Interviewer: The starting design is a 91-residue minibinder against glutamyl-tRNA(Gln) amidotransferase subunit E.

The target sequence: MSLKETLLQDLKEAMKEKDTIRKNTVQLVRSGILQIEKDNHVELDDDGIIDVIAKELKKRRDSLPEFEKSGRIDLIENLNKEIEVLLGYLPKQLTEDEIKKIVEETIAETGASSVKEMGKVMGAVSSKTKGRADNKVVSGYVKELLSKK

The starting binder: SDVDEVIDELFDAGDAMYRARNPKDAEKALKLLEELLEKAEKDPKKYRKAAGFLRELLDKAKDLDLDDEDDIDELVAIGNELFNRVSRVNQ

Here is the predicted structure of the unmutated complex.
Amino acid sequence: MSLKETLLQDLKEAMKEKDTIRKNTVQLVRSGILQIEKDNHVELDDDGIIDVIAKELKKRRDSLPEFEKSGRIDLIENLNKEIEVLLGYLPKQLTEDEIKKIVEETIAETGASSVKEMGKVMGAVSSKTKGRADNKVVSGYVKELLSKK
Amino acid sequence: SDVDEVIDELFDAGDAMYRARNPKDAEKALKLLEELLEKAEKDPKKYRKAAGFLRELLDKAKDLDLDDEDDIDELVAIGNELFNRVSRVNQ
Repeated sequence: MSLKETLLQDLKEAMKEKDTIRKNTVQLVRSGILQIEKDNHVELDDDGIIDVIAKELKKRRDSLPEFEKSGRIDLIENLNKEIEVLLGYLPKQLTEDEIKKIVEETIAETGASSVKEMGKVMGAVSSKTKGRADNKVVSGYVKELLSKK
Repeated sequence: SDVDEVIDELFDAGDAMYRARNPKDAEKALKLLEELLEKAEKDPKKYRKAAGFLRELLDKAKDLDLDDEDDIDELVAIGNELFNRVSRVNQ
């Protein structure tokens, strides 16, 4: 069953279960898919849909520190629930240990030796971790390991 | 349940419109929507919360030229609007 079909079925179930956060999150993803398909006259496959979901996840992760500063516990909890829904559609997320290993391998492969080459390393790591890693965690390890030079 | 059945029927009609890419698929989607409205008019109690917006959305869709690519895109948008209104059925 395609990811598009899974999203439709999950939206149906969220409506029946009155799971408002799941319903709104899935509907937002489906609206993003629709917009891309209409604008470009294409039909997204599972990889294209994963890209849409990953972008929505990134938006929420990037917003989380600002919500934490607000002290609004209810908004933080809702945002985290949305993140959890989105993560459920993505490939299994890498552990911090797995991310660190990929960063180490990538530094060795690229020959990078200083923080000045962080962009080169980040680009290469992103292709290996696509949709499976938080960029803040990745960049933290890249910076840490390159700083040891 | 009756609510679950109505939700399933609404999503099936919406998905048919959402996936329409050519005149044949668009005509098939319109037929599904027409059949659903007819069903709703024959059982007003079961479809009380859906009949009004089904009628509204069918009226919009019937005015489209389904041989026109821009109007097929409008049919897709009507399908998405139907999805947004499904919540009215389940309150």

How does it sit?

Designer: Every structure and outcome here is a prediction, and none rests on measurement. The binder presents helices 1 and 4. On helix 1, F11 nestles among target L8, L11, K12 and M15, while D8, D12 and R19 pair with target K16, K12 and E5. On helix 4, F83 lies against target L8 and R30, and V86 and N90 meet target M15. From a binder loop, R21 reaches target E37 and E43.

Interviewer: Is I7V/F11E predicted to bind better, worse or the same as the start?

Designer: Far worse. Binder I7 rests on target K16 and F11 on the patch around target L8 and M15, but the variant has no reliable placement. I suspect the charge facing that greasy patch, though this trial cannot separate the substitutions.

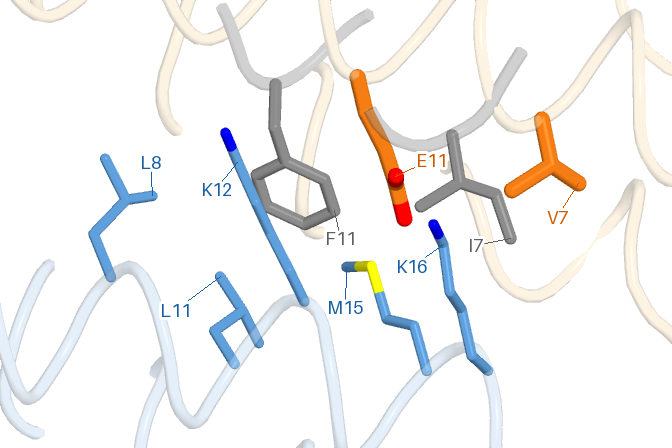
I7V/F11E beside target L8, L11, K12, M15 and K16, with old side chains gray, new ones orange and target residues blue. Here and below, any dashes link polar atoms that lie close in one sampled model; only those that persist from model to model count as bonds in the text.

Interviewer: True or false: with D8G, predicted binding falls below that of the incumbent, our best design so far.

Designer: True, it falls. Binder D8 forms a salt bridge with target K16, and with glycine the pose is uncertain. Losing the charge could matter, as could glycine's tendency to loosen a helix.

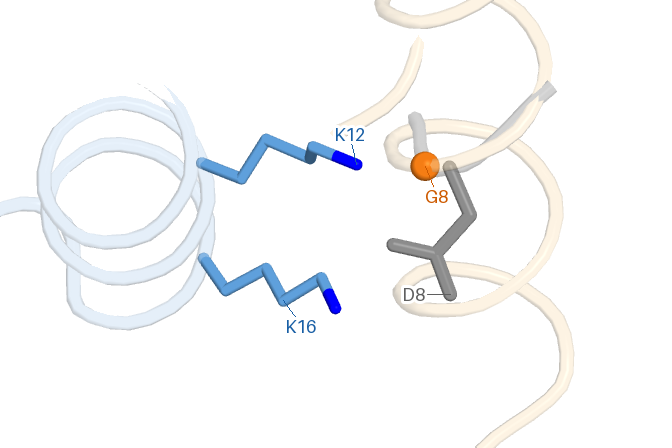
D8G beside target K12 and K16.

Interviewer: D8F/V86Y: keep or toss?

Designer: Toss; predicted binding worsens greatly. Aromatic rings replace the acid paired with target K16 and the small valine on target M15. No dependable pose emerges, so lost charge pairing and crowding are only possible explanations.

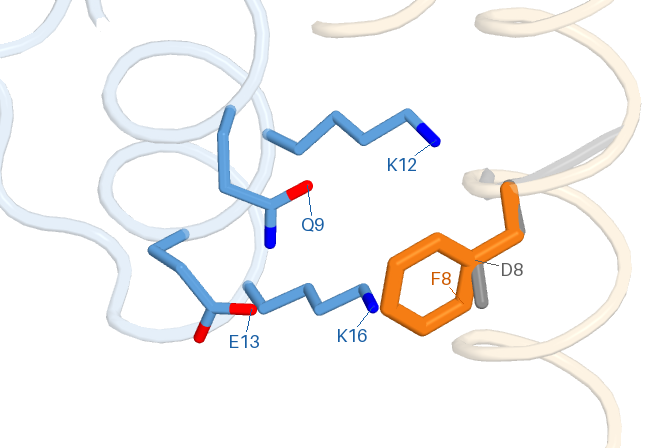
D8F laid onto the earlier pose, near target Q9, K12, E13 and K16.

Interviewer: Does R21H/V76F strengthen or weaken the modelled complex?

Designer: Weakens it. Binder R21 bridges to target E37 and E43, whereas histidine finds no lasting partner. Binder F76 settles against target L34 and K38, where valine only grazed L34. That added packing apparently fails to repay the lost salt bridges.

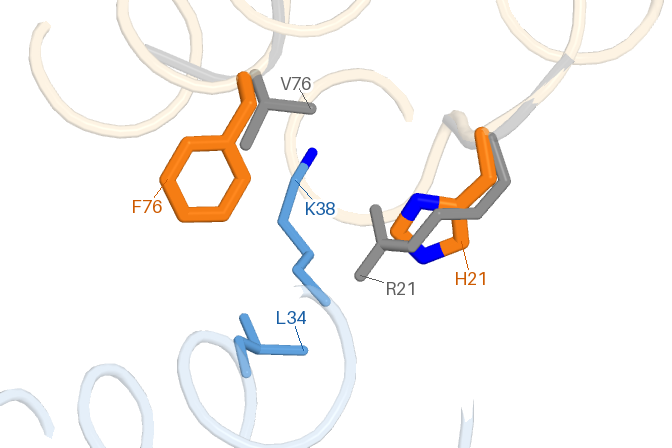
R21H/V76F near target L34 and K38, with the old binder laid onto the new pose.

Interviewer: Characterise the predicted outcome of Y18P.

Designer: Impaired binding. Binder Y18 leans on target L34, and the proline variant cannot be placed with confidence. Proline lacks the backbone hydrogen that a helix uses for bonding, so it may distort helix 1.

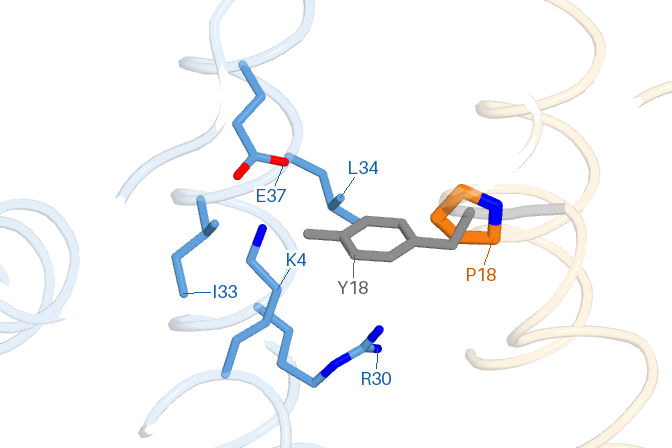
Y18P beside target K4, R30, I33, L34 and E37.

Interviewer: What happens to computed affinity with N84S?

Designer: It holds about steady. Binder N84, on helix 4, hydrogen-bonds to target Q27, while the shorter serine makes no persistent contact. That bond seems to contribute little. The start remains the incumbent.

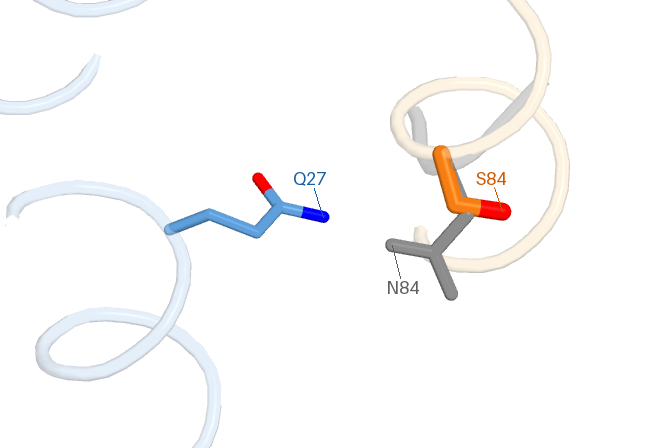
N84S beside target Q27.

Interviewer: Is F11E alone expected to bind better, worse or the same?

Designer: Far worse, so it does its damage without I7V. The binder loses the ring covering target L8, L11, K12 and M15, and no convincing pose remains. A carboxylate probably gains too little on that largely nonpolar surface to justify shedding its water.

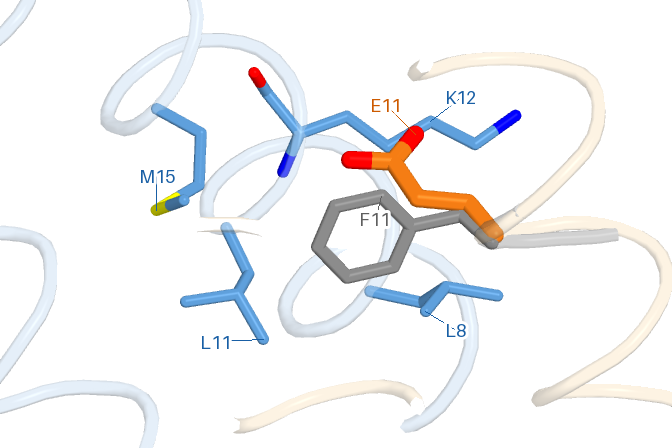
F11E laid onto the earlier pose, near target L8, L11, K12 and M15.

Interviewer: True or false: R21I/N90Q is predicted to bind less well than the incumbent.

Designer: True. In the incumbent, R21 pairs with target E37 and E43, while N90 bonds to the backbone of target M15 and touches K18. Isoleucine cannot form salt bridges and glutamine changes the amide's reach, but the variant's pose is too uncertain to assign blame.

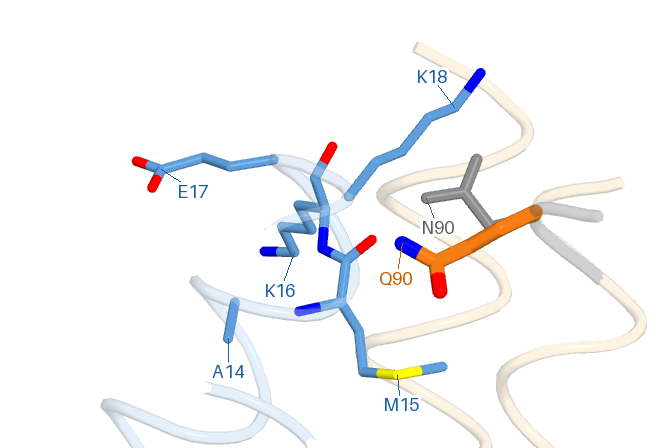
N90Q laid onto the earlier pose, near target M15, K16 and K18.

Interviewer: A51I/F83I: keep or toss?

Designer: Keep; predicted binding improves, and this becomes the incumbent. Binder I83 retains the ring's contact with target L8 but not R30, and binder N84 gains a backbone hydrogen bond with target Q27. Position 51, in binder helix 3, has no stable target contact before or after, so any effect is presumably indirect. Either substitution could be responsible.

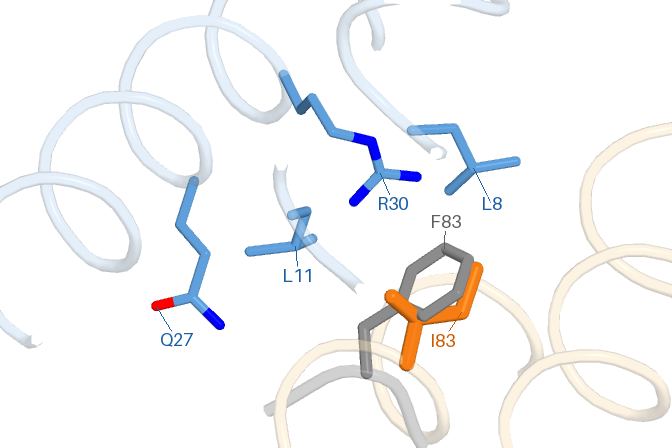
F83I beside target L8, L11, Q27 and R30.

Interviewer: Does A13V/I83L strengthen or weaken the predicted complex?

Designer: Weakens it. Binder I83 sits against target L8, whereas leucine merely brushes L8, M15, Q27 and R30. Polar contacts gained by binder R21 and N90 do not rescue it. Leucine may fit less snugly, or binder V13, which like the alanine stays off the target, may disturb helix 1.

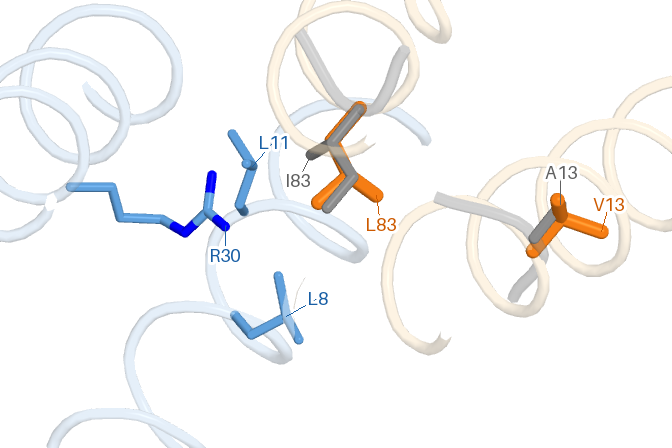
A13V/I83L with target L8, L11 and R30.

Interviewer: Characterise the computed outcome of V86T.

Designer: Improved binding, so T86 is carried forward. Valine and threonine both rest on target M15 from helix 4. Threonine keeps the branched shape and adds a hydroxyl, but the contacts do not explain the gain.

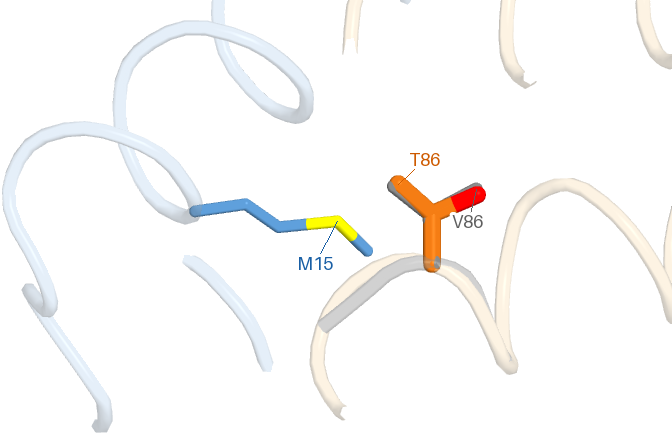
V86T beside target M15.

Interviewer: What happens to predicted affinity with D4F/I7R?

Designer: It falls sharply. In the incumbent, D4 touches target K16, and I7 lies along target K12 and K16. The variant finds no trustworthy pose. Arginine beside those lysines plausibly brings repulsion, although the phenylalanine may contribute.

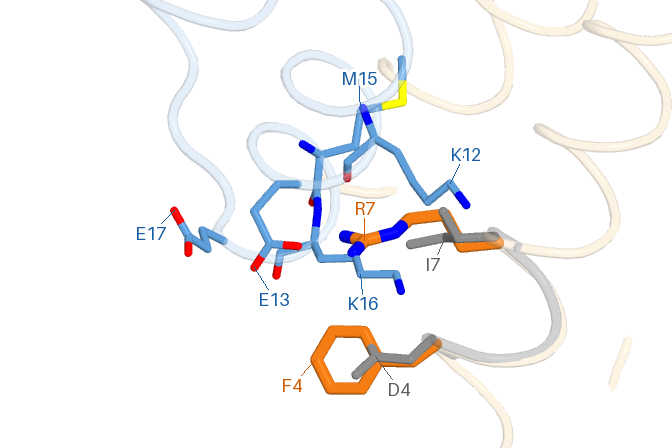
D4F/I7R laid onto the earlier pose, near target K12, M15 and K16.

Interviewer: Is modelled binding better, worse or the same with I7E/Y18W?

Designer: Far worse. Binder E7 only skims target K16, giving up isoleucine's packing. Binder W18 presses on target Q27, R30, S31 and L34, where tyrosine made only glancing contacts. The binder shifts and its salt bridges rearrange, so lost packing or added bulk may be unseating helix 1.

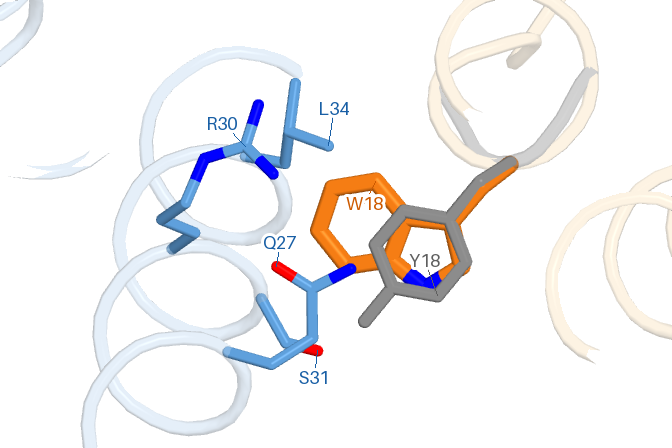
Y18W near target Q27, R30, S31 and L34, with the old binder laid onto the new pose.

Interviewer: True or false: D4W/V76Q lowers predicted binding.

Designer: False; it is expected to bind about as well, and the incumbent stays. Binder W4 lies on target K16 as aspartate did, and Q76 loses valine's faint touch on target L34. Both positions look tolerant, unless opposing effects cancel.

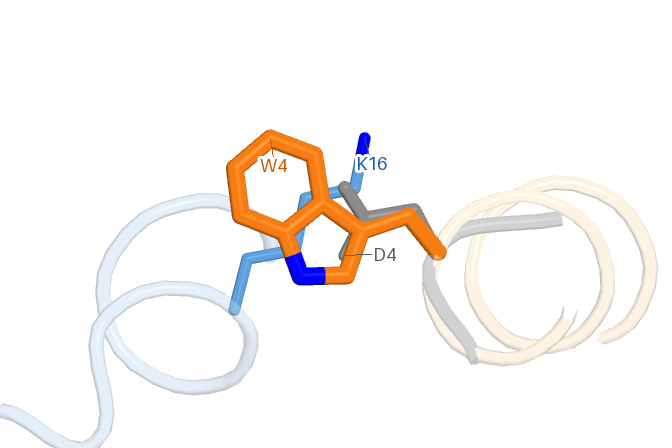
D4W beside target K16.

Interviewer: F11E/I83L: keep or toss?

Designer: Toss; computed binding worsens severely. The incumbent's F11 covers the patch around target L11 and M15, and its I83 now meets target L8 and R30. The variant's placement is unresolved. Given its earlier effect alone, F11E is probably enough to explain this.

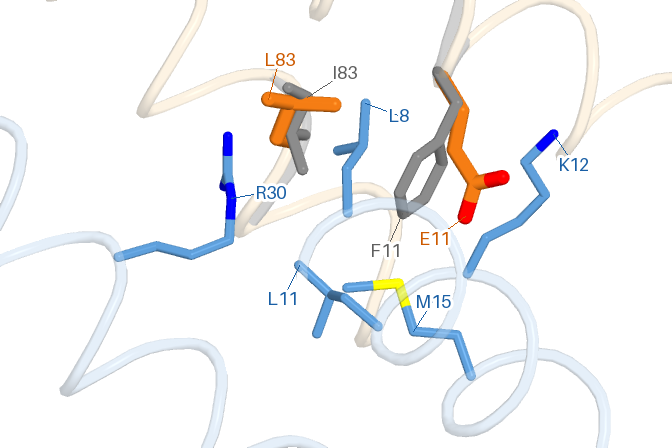
F11E/I83L laid onto the earlier pose, near target L8, L11, M15 and R30.

Interviewer: Does D8E/S87T strengthen or weaken the modelled complex?

Designer: Weakens it greatly. Binder E8 preserves the incumbent's salt bridges to target K12 and K16 but comes near target E13, a like charge. Binder T87 keeps serine's contact with target M15 and adds K23. Repulsion or crowding might be responsible, though the contacts hardly explain so large a loss.

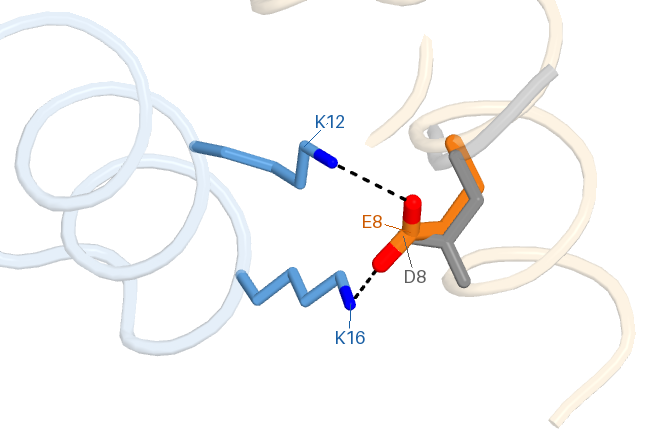
D8E beside target K12 and K16.

Interviewer: Characterise the predicted outcome of S87L/N90E.

Designer: Heavily impaired binding. Binder L87 reaches beyond target M15 to L11, K23 and Q27. Binder E90 touches M15 but loses asparagine's hydrogen bonds to the target backbone at M15 and K16, and salt bridges reshuffle elsewhere. A carboxylate cannot donate those bonds, which may matter, as may leucine's bulk.

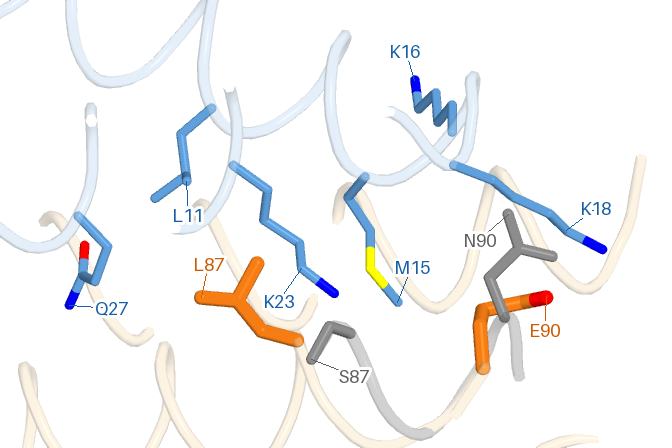
S87L/N90E beside target L11, M15, K16, K18, K23 and Q27.

Interviewer: What happens to expected affinity with D4Y/Y18E?

Designer: It rises, giving a new incumbent. Binder Y4 keeps the packing on target K16 and adds a hydrogen bond to its backbone. Binder E18 trades tyrosine's light contacts for a salt bridge with target R30, while binder N80 and I83 let go of that arginine. Either new interaction, or both, could account for the gain.

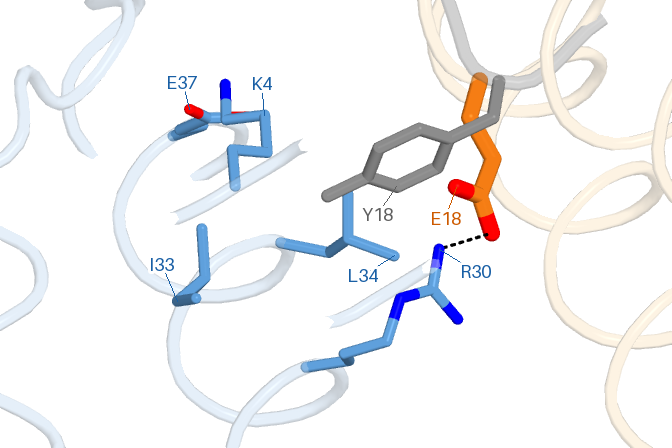
Y18E beside target K4, R30, I33, L34 and E37.

Interviewer: Is D15W/I83W predicted to bind better, worse or the same?

Designer: Far worse. Both positions still touch target L8, and binder W83 adds target R30. However, binder R19 loses its salt bridge to target E5, and binder N80 leaves target L34. The large rings may prop the surfaces apart.

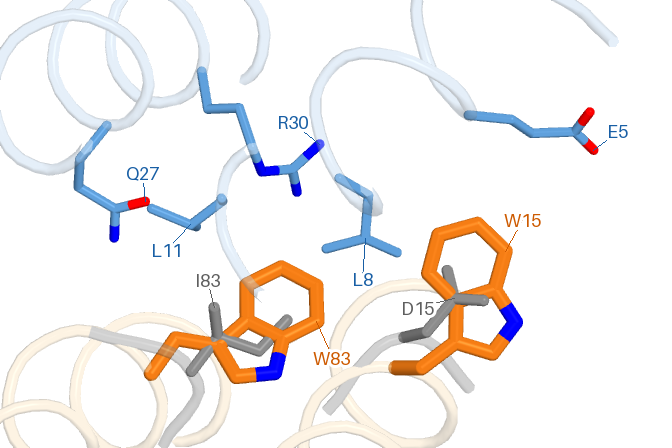
D15W/I83W beside target E5, L8, L11, Q27 and R30.

Interviewer: Which design ranks highest overall?

Designer: The one carrying D4Y/Y18E/A51I/F83I/V86T. It is predicted to bind far better than the start, with a confidently modelled interface.

Its sequence: SDVYEVIDELFDAGDAMERARNPKDAEKALKLLEELLEKAEKDPKKYRKAIGFLRELLDKAKDLDLDDEDDIDELVAIGNELINRTSRVNQ

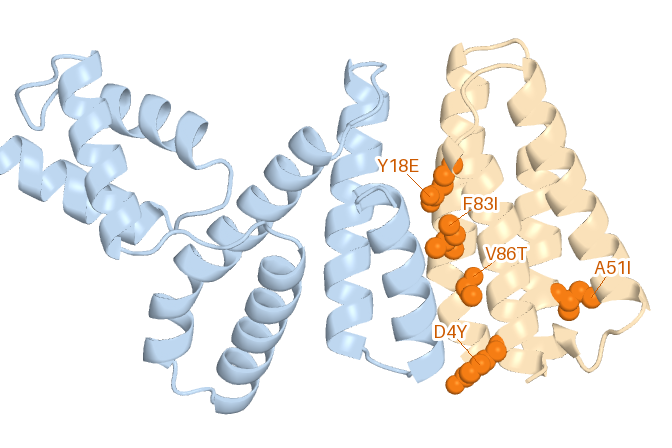
The whole final complex, with the target pale blue, the binder pale orange and side chains that differ from the start as orange spheres.

Interviewer: What does this target want from a binder?

Designer: The predictions favor a hydrophobic center, with binder F11 on target L8, L11, K12 and M15, flanked by binder I7 along the target lysines. On helix 4 they favor compact side chains: I83 against target L8, with T86 and S87 against target M15. Of the gains, only V86T is isolated.

Around that center, they favor matched charges: binder D8 with target K12 and K16, binder E18 with target R30, and binder R21 with target E37. Binder Y4 and N90 supply hydrogen bonds to the target backbone, whereas the bond from binder N84 appears dispensable.

They disfavor glutamate at binder position 11, glycine at 8 and proline at 18. On the less certain evidence of paired substitutions, they also disfavor charge at 7, replacing R21 or N90, and bulky side chains at 15, 83, 86 or 87, even where these touch more of the target.